# Side-chain swaps in a nanobody designed against the toxin YoeB

The target is the toxin YoeB from Epilithonimonas: MARRRKLNWQFEAQQDRKEIFQYWNKKNKSKEYSKRLNQLFRRKTEALKDFPYNGHTTNLENVRVLVIEKYLIVYEIFEQEVLISRIWDGRRNPEILKLK

The starting binder is a nanobody (VHH): EVQLVESGGGLVQAGGSLRLFCAASGFTISDYNMAWLRQAPGKRREWVAYIRNGGRTYYADSVRDRFTISRDNAKNTVSLQMNSLKPEDTAIYFCAASTIYILGGILVEALFEHWGQGTQVTVSS

This is the structural model for those sequences.
Amino acid sequence: MARRRKLNWQFEAQQDRKEIFQYWNKKNKSKEYSKRLNQLFRRKTEALKDFPYNGHTTNLENVRVLVIEKYLIVYEIFEQEVLISRIWDGRRNPEILKLK
Amino acid sequence: EVQLVESGGGLVQAGGSLRLFCAASGFTISDYNMAWLRQAPGKRREWVAYIRNGGRTYYADSVRDRFTISRDNAKNTVSLQMNSLKPEDTAIYFCAASTIYILGGILVEALFEHWGQGTQVTVSS
């Protein structure tokens, strides 16, 4: 029986997610959307434990991207884990946001 | 109508140079990230070069230091200068555009919104 991969969030991805939620909480003056977005992020990333190859392929063999609404979630596939590396709004210039 | 049209392809001897152009119509490239991809016969399409709307560039390892991507927003064109050409550079070259930003040189073909028809480059020995 194939072994289910663990799902881990890199520190940078946790910070990315936090900043996204802070943005929406401030803009909407409510936590309603960020709570729903968090539930959606969790559901879609948890599915990667069973279906790690569901995301879009990239130019890097073990790196894929989930698109959730306008957000790009970069993840790396290893033998025993899926590592969530970064999340960002794909419509915002990373250089303006001081992202690499 | 939105179009990307590649030009400048042709036959060139190994060691030679060639410059490709991509002309956009129906939209302004100034808000777009632009890329060149290529597909050799019987092979998967692969990334060659990418240039953000702000000018930052990324290259595949196989073409680094030989190819240069540039953009001219005033002329609504993107170009690819190809130097020190090798037979393995033989392919159909495609121009593509996206408003989606991609971090760290991670290129996702599925996120490109507009594509050209391609131009053939053939490098003979």

Residues are numbered sequentially along each chain, with no antibody numbering scheme. The site on YoeB takes in a loop from His56 to Asn59, strand residues including Val65, Leu72 and Trp88, and the C-terminal stretch from Gly90 onward.

The nanobody meets this surface mostly through its third binding loop, CDR3, with contacts running from Ile100 to Leu111. From CDR2, Arg52 and Arg56 form salt bridges with YoeB's Glu95, and the framework residue Trp47 rests against YoeB's Asn59.

Every structure and binding outcome here is predicted, and none is measured. Each variant makes one swap in the parent sequence, meaning the best design so far.

Variant 1. The swap is valine 108 to histidine, in CDR3, where the valine sits against YoeB's His56 and Val65. Benchmarked against the parent sequence, the variant ranks far lower for predicted binding. It has no reliable position on the target, so its contacts cannot be read. A larger, polar ring probably fits poorly where a compact hydrocarbon sat.

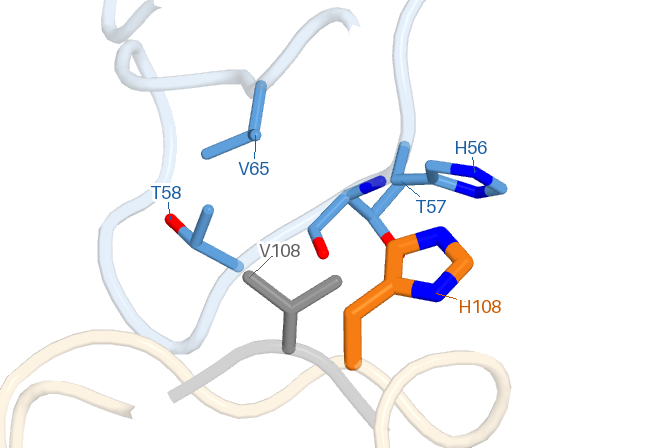
Valine 108 to histidine, overlaid on the parent's pose, with the old side chain in gray, the new one in orange, and YoeB's His56, Thr57, Thr58 and Val65 in blue. Only one of the repeated predictions is pictured each time, with dashes for its possible hydrogen bonds; some don't hold up in repeat predictions, and the text doesn't count them.

Variant 2. The same contact with YoeB's His56 and Val65 gets a smaller side chain, valine 108 to serine. Owing to this swap, the complex is predicted to weaken sharply, and no dependable binding arrangement emerges. Serine is unlikely to crowd anything, so lost hydrophobic contact is the more plausible cause.

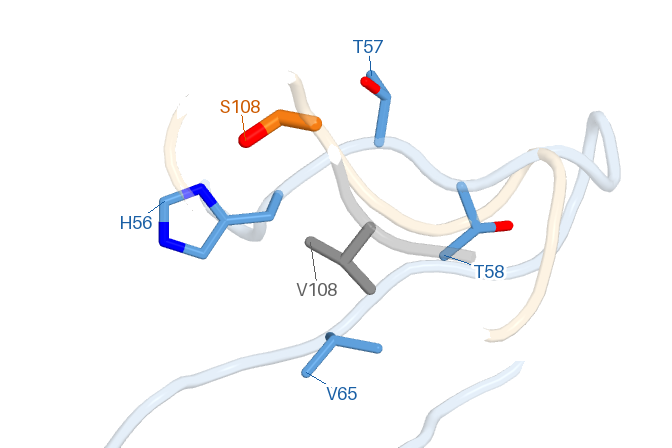
Valine 108 to serine, overlaid on the parent's pose beside YoeB's His56 and Val65.

Variant 3. Nearby in CDR3, isoleucine 106 to serine replaces a side chain that leans on YoeB's Thr58. It would seem that this leaves predicted affinity much lower. The nanobody's placement becomes uncertain, perhaps because a short, polar serine cannot cover the surface that isoleucine shields from water.

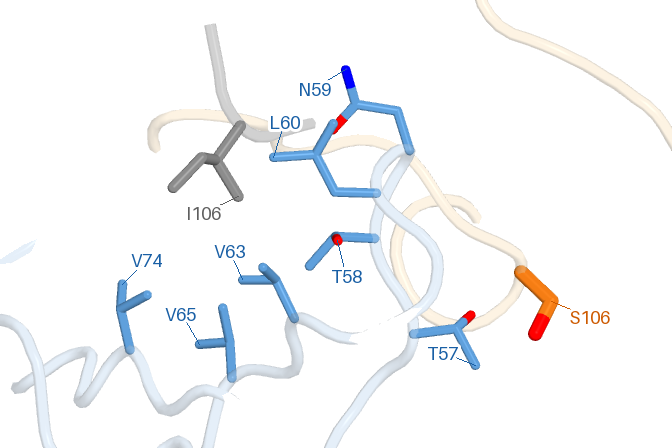
Isoleucine 106 to serine, overlaid on the parent's pose near YoeB's Thr58, Val65 and Val74.

Variant 4. Leucine 107 to glutamine alters a CDR3 residue that lies against YoeB's Asn59 and hydrogen-bonds to it through the backbone. In models of the complex, the variant binds less favorably than the parent sequence, and its pose is unreliable. Glutamine has the same backbone groups as leucine, which suggests that the nonpolar side chain also contributes.

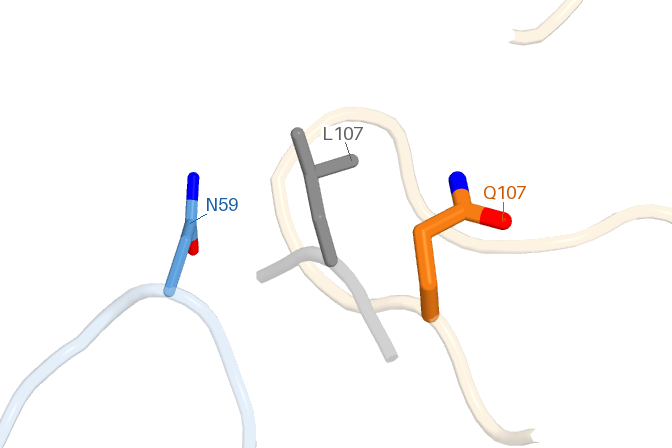
Leucine 107 to glutamine, next to YoeB's Asn59.

Variant 5. Valine 108 to asparagine puts a small amide where the binder touches YoeB's His56 and Val65. Compared with the parent sequence, it ranks far lower for computed binding, with no trustworthy interface to inspect. Asparagine is close to valine in size, so the likely problem is the cost of taking a polar group out of water.

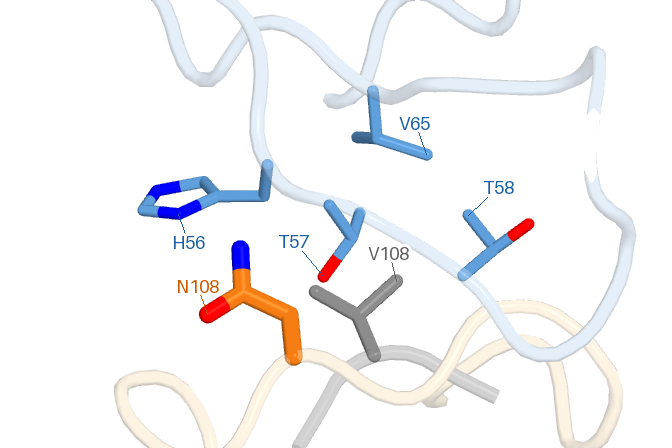
Valine 108 to asparagine, superimposed on the parent's pose with YoeB's His56 and Val65.

Variant 6. Leucine 103 to glycine removes a CDR3 side chain nestled among YoeB's Trp88, Pro94 and Leu99. With this swap, the modelled complex weakens and its geometry is left in doubt. Glycine probably leaves a gap in that hydrophobic cluster, and it may also make the loop more flexible.

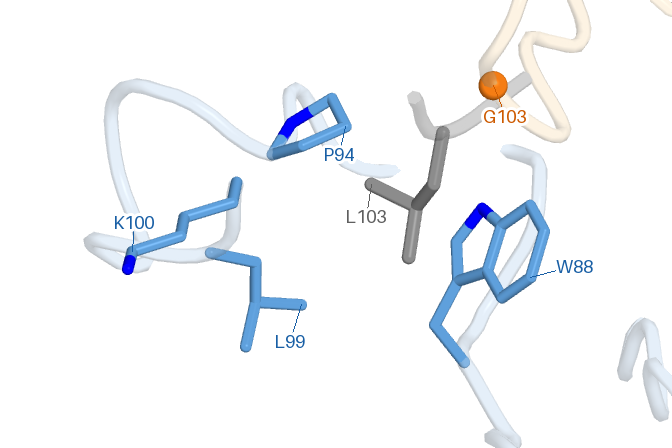
Leucine 103 to glycine, overlaid on the parent's pose among YoeB's Trp88, Pro94 and Leu99.

Variant 7. The swap is tyrosine 101 to valine. This CDR3 tyrosine lies along YoeB from Gly90 to Pro94, while its backbone hydrogen-bonds to the target's Trp88 and Gly90. The change appears to leave predicted affinity far lower, and the nanobody cannot be placed with any certainty. Valine is presumably too short to span the stretch that the aromatic ring covers.

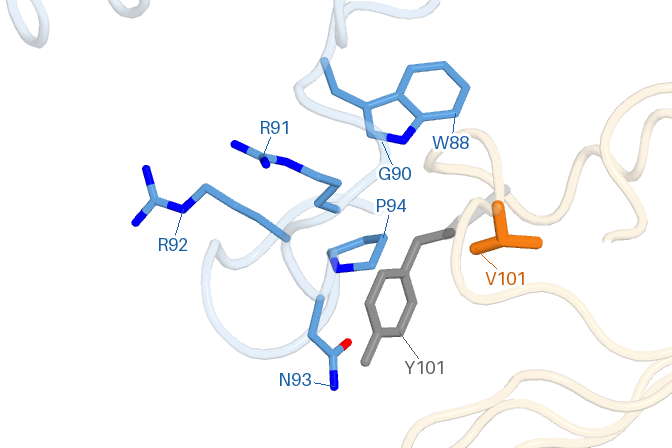
Tyrosine 101 to valine, overlaid on the parent's pose with YoeB's Trp88 and Gly90 through Pro94.

Variant 8. Isoleucine 106 to phenylalanine brings a ring to the binder's contact with YoeB's Thr58. In the modelled complex, this variant binds far less favorably than the parent sequence and has no well-defined pose. Taken with the serine result, this suggests that the position needs a particular shape as well as hydrophobic character.

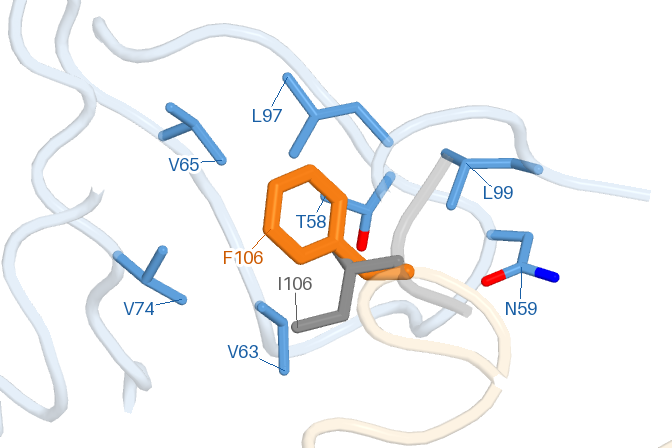
Isoleucine 106 to phenylalanine, near YoeB's Thr58, Val65 and Val74.

Variant 9. Leucine 107 to proline changes both the side chain and the backbone that meet YoeB's Asn59. Set against the parent sequence, the variant ranks far lower for predicted binding, and its contacts are too uncertain to describe. Proline has no backbone NH to donate and restricts how the chain bends, either of which could disrupt the pairing with Asn59.

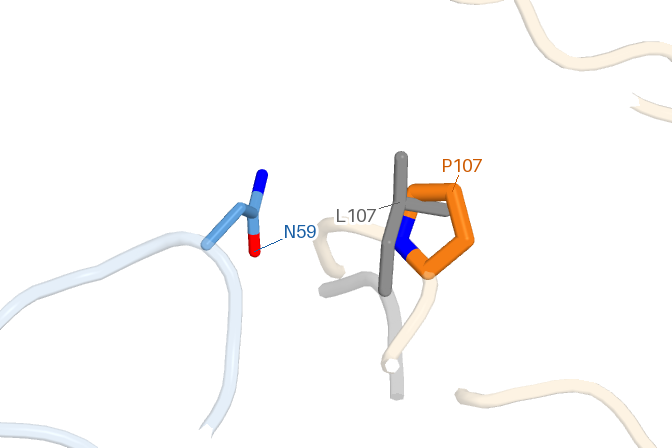
Leucine 107 to proline, superimposed on the parent's pose beside YoeB's Asn59.

Variant 10. Valine 108 to glutamine places a longer amide at the binder's contact with YoeB's His56 and Val65. As a result, the complex is expected to weaken greatly. No reliable pose is found, and the extra reach and flexibility apparently do not make up for losing valine's compact, nonpolar surface.

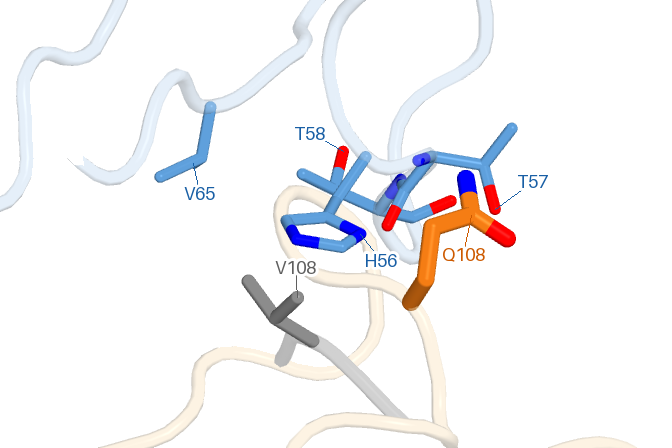
Valine 108 to glutamine, overlaid on the parent's pose near YoeB's His56 and Val65.

Variant 11. Leucine 107 to serine shortens the binder side chain that rests on YoeB's Asn59. It would seem that this leaves computed affinity much lower, with the binding mode unresolved. Serine can still make backbone hydrogen bonds, so the likely loss is side-chain packing. That would also fit the milder setback with the longer glutamine.

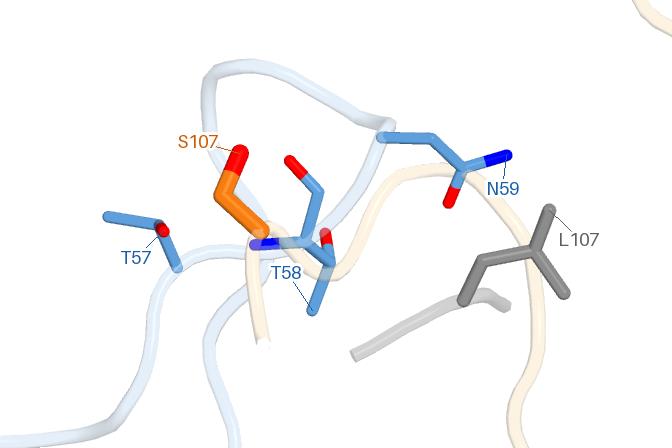
Leucine 107 to serine, overlaid on the parent's pose with YoeB's Thr57, Thr58 and Asn59.

Variant 12. Isoleucine 100 to tryptophan enlarges a CDR3 residue that touches YoeB's Gly90. In models of the complex, the variant binds far more favorably than the parent sequence. Tryptophan keeps that contact and also reaches the target's Val67, Lys70, Leu72 and Arg91. Hydrogen bonds appear elsewhere too, from the binder's Thr99 to YoeB's Arg91, and from the binder's Arg52 and Gly104 to the backbone of YoeB's Lys100. The broad indole ring probably fills space that isoleucine leaves open, helping the rest of the interface settle. This variant becomes the parent sequence.

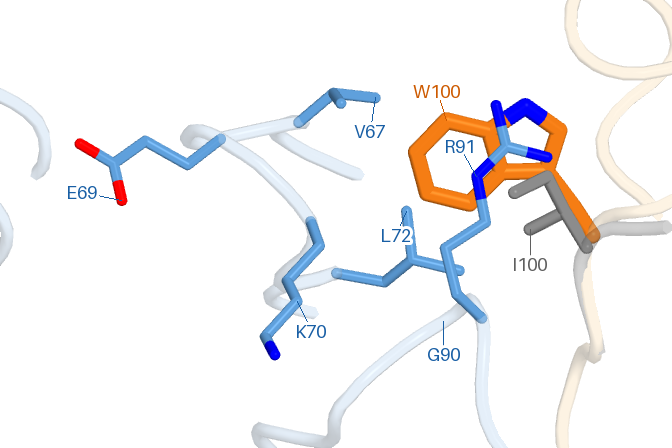
Isoleucine 100 to tryptophan, among YoeB's Val67, Lys70, Leu72, Gly90 and Arg91.

Variant 13. With Trp100 in place, leucine 111 to tyrosine changes a CDR3 residue that sits against YoeB's Leu72. Benchmarked against the new parent sequence, it ranks far lower for predicted binding and lacks a dependable pose. A longer, rigid side chain tipped with a hydroxyl may be hard to accommodate in this leucine-to-leucine contact.

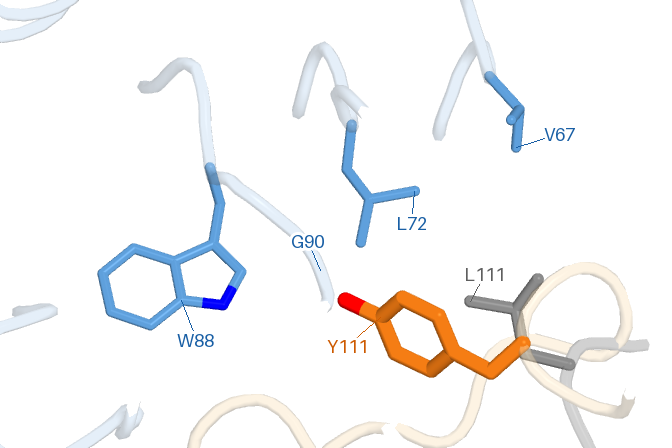
Leucine 111 to tyrosine, near YoeB's Val67, Leu72, Trp88 and Gly90.

Variant 14. Isoleucine 102 to leucine moves a branch on a CDR3 side chain that only grazes YoeB's Leu72, Trp88 and Pro94. Owing to this swap, the predicted complex strengthens. Leucine brushes the same residues just as lightly, so the contacts do not explain the gain, though it may suit the loop's conformation better. Leu102 joins Trp100 in the parent sequence.

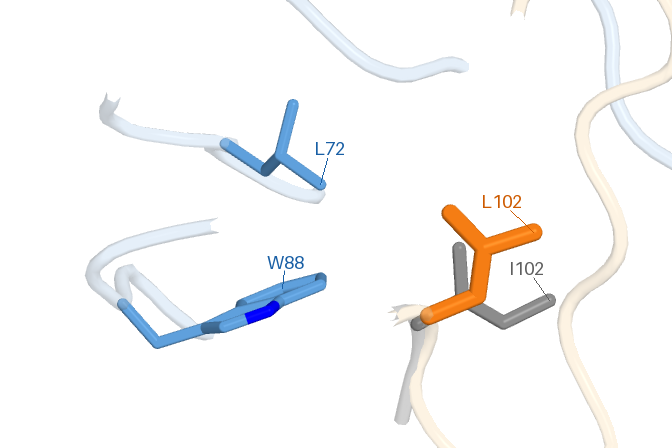
Isoleucine 102 to leucine, beside YoeB's Leu72 and Trp88.

Variant 15. In CDR2, the swap is arginine 52 to lysine. The arginine rests on YoeB's Pro94, forms a salt bridge with its Glu95 and hydrogen-bonds to the backbone of its Lys100. The change appears to leave predicted affinity lower. Lysine makes neither polar contact and only skims Pro94, and the binder's Leu103 also loses its packing against that proline. Positive charge alone seems insufficient, probably because arginine's longer reach and forked tip let it engage several partners at once.

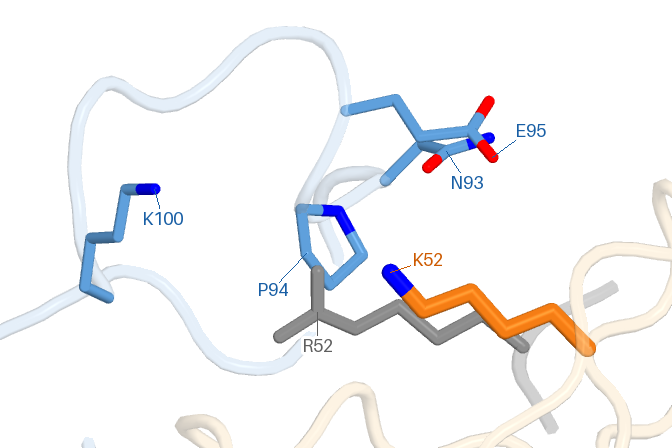
Arginine 52 to lysine, with YoeB's Asn93, Pro94, Glu95 and Lys100.

Variant 16. Valine 108 to histidine comes up again, now in a binder carrying Trp100 and Leu102, where the valine still contacts YoeB's His56 and Val65. When modelled with the target, the variant binds far less favorably than the parent sequence and cannot be reliably positioned. The gains elsewhere in CDR3 apparently do not offset a poor fit here.

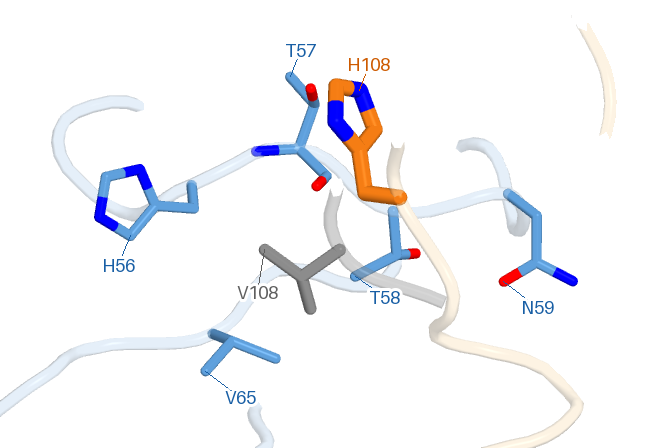
Valine 108 to histidine, overlaid on the current parent's pose with YoeB's His56, Asn59 and Val65.

Variant 17. The swap is leucine 107 to phenylalanine. In the current parent, the leucine keeps its backbone hydrogen bonds to YoeB's Asn59 but no longer packs against it. Compared with that parent sequence, the variant ranks higher for predicted binding. Phenylalanine preserves the hydrogen bonds and restores the packing, probably because its flat ring offers Asn59 a broader surface. The swap is carried forward.

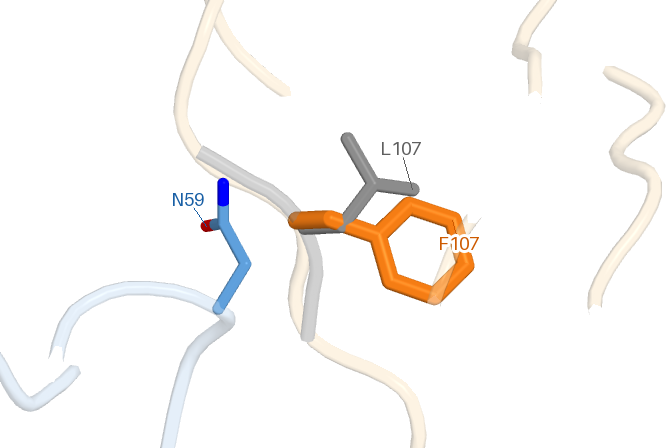
Leucine 107 to phenylalanine, next to YoeB's Asn59.

The best design overall combines Trp100, Leu102 and Phe107, and it ranks far above the starting nanobody for predicted binding.

Its sequence is: EVQLVESGGGLVQAGGSLRLFCAASGFTISDYNMAWLRQAPGKRREWVAYIRNGGRTYYADSVRDRFTISRDNAKNTVSLQMNSLKPEDTAIYFCAASTWYLLGGIFVEALFEHWGQGTQVTVSS

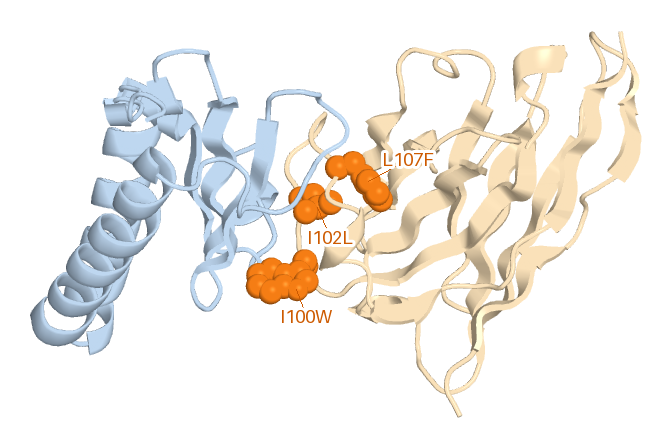
The whole final complex, with YoeB in pale blue, the nanobody in pale orange, and the side chains that differ from the start as orange spheres.

For this site on YoeB, the predictions favor a largely hydrophobic CDR3 that also hydrogen-bonds to the target through its backbone. The largest gain comes from tryptophan at binder position 100, bridging YoeB's Val67 and Leu72 to its Gly90 and Arg91. Beside it, the binder's Tyr101 covers the target from Gly90 to Pro94, and its Leu103 fills the cluster around the target's Trp88 and Leu99. Shrinking either lowers predicted binding. At position 102, leucine is preferred to isoleucine for reasons the contacts do not show.

Binder position 107 favors a large nonpolar side chain on a backbone free to pair with YoeB's Asn59, with phenylalanine ahead of leucine, and glutamine, serine and proline behind it. Position 108 favors compact, nonpolar valine over every polar replacement tried, although other hydrophobic residues are untested there. In CDR2, position 52 favors arginine over lysine for reaching YoeB's Glu95 and the backbone of its Lys100.

Added bulk helps only in some places, since the binder's Ile106 and Leu111 both do far better in the predictions than the aromatic residues tried in their place. The predictions favor keeping those two aliphatic, using large rings at 100, 101 and 107, and avoiding polar side chains from 106 through 108.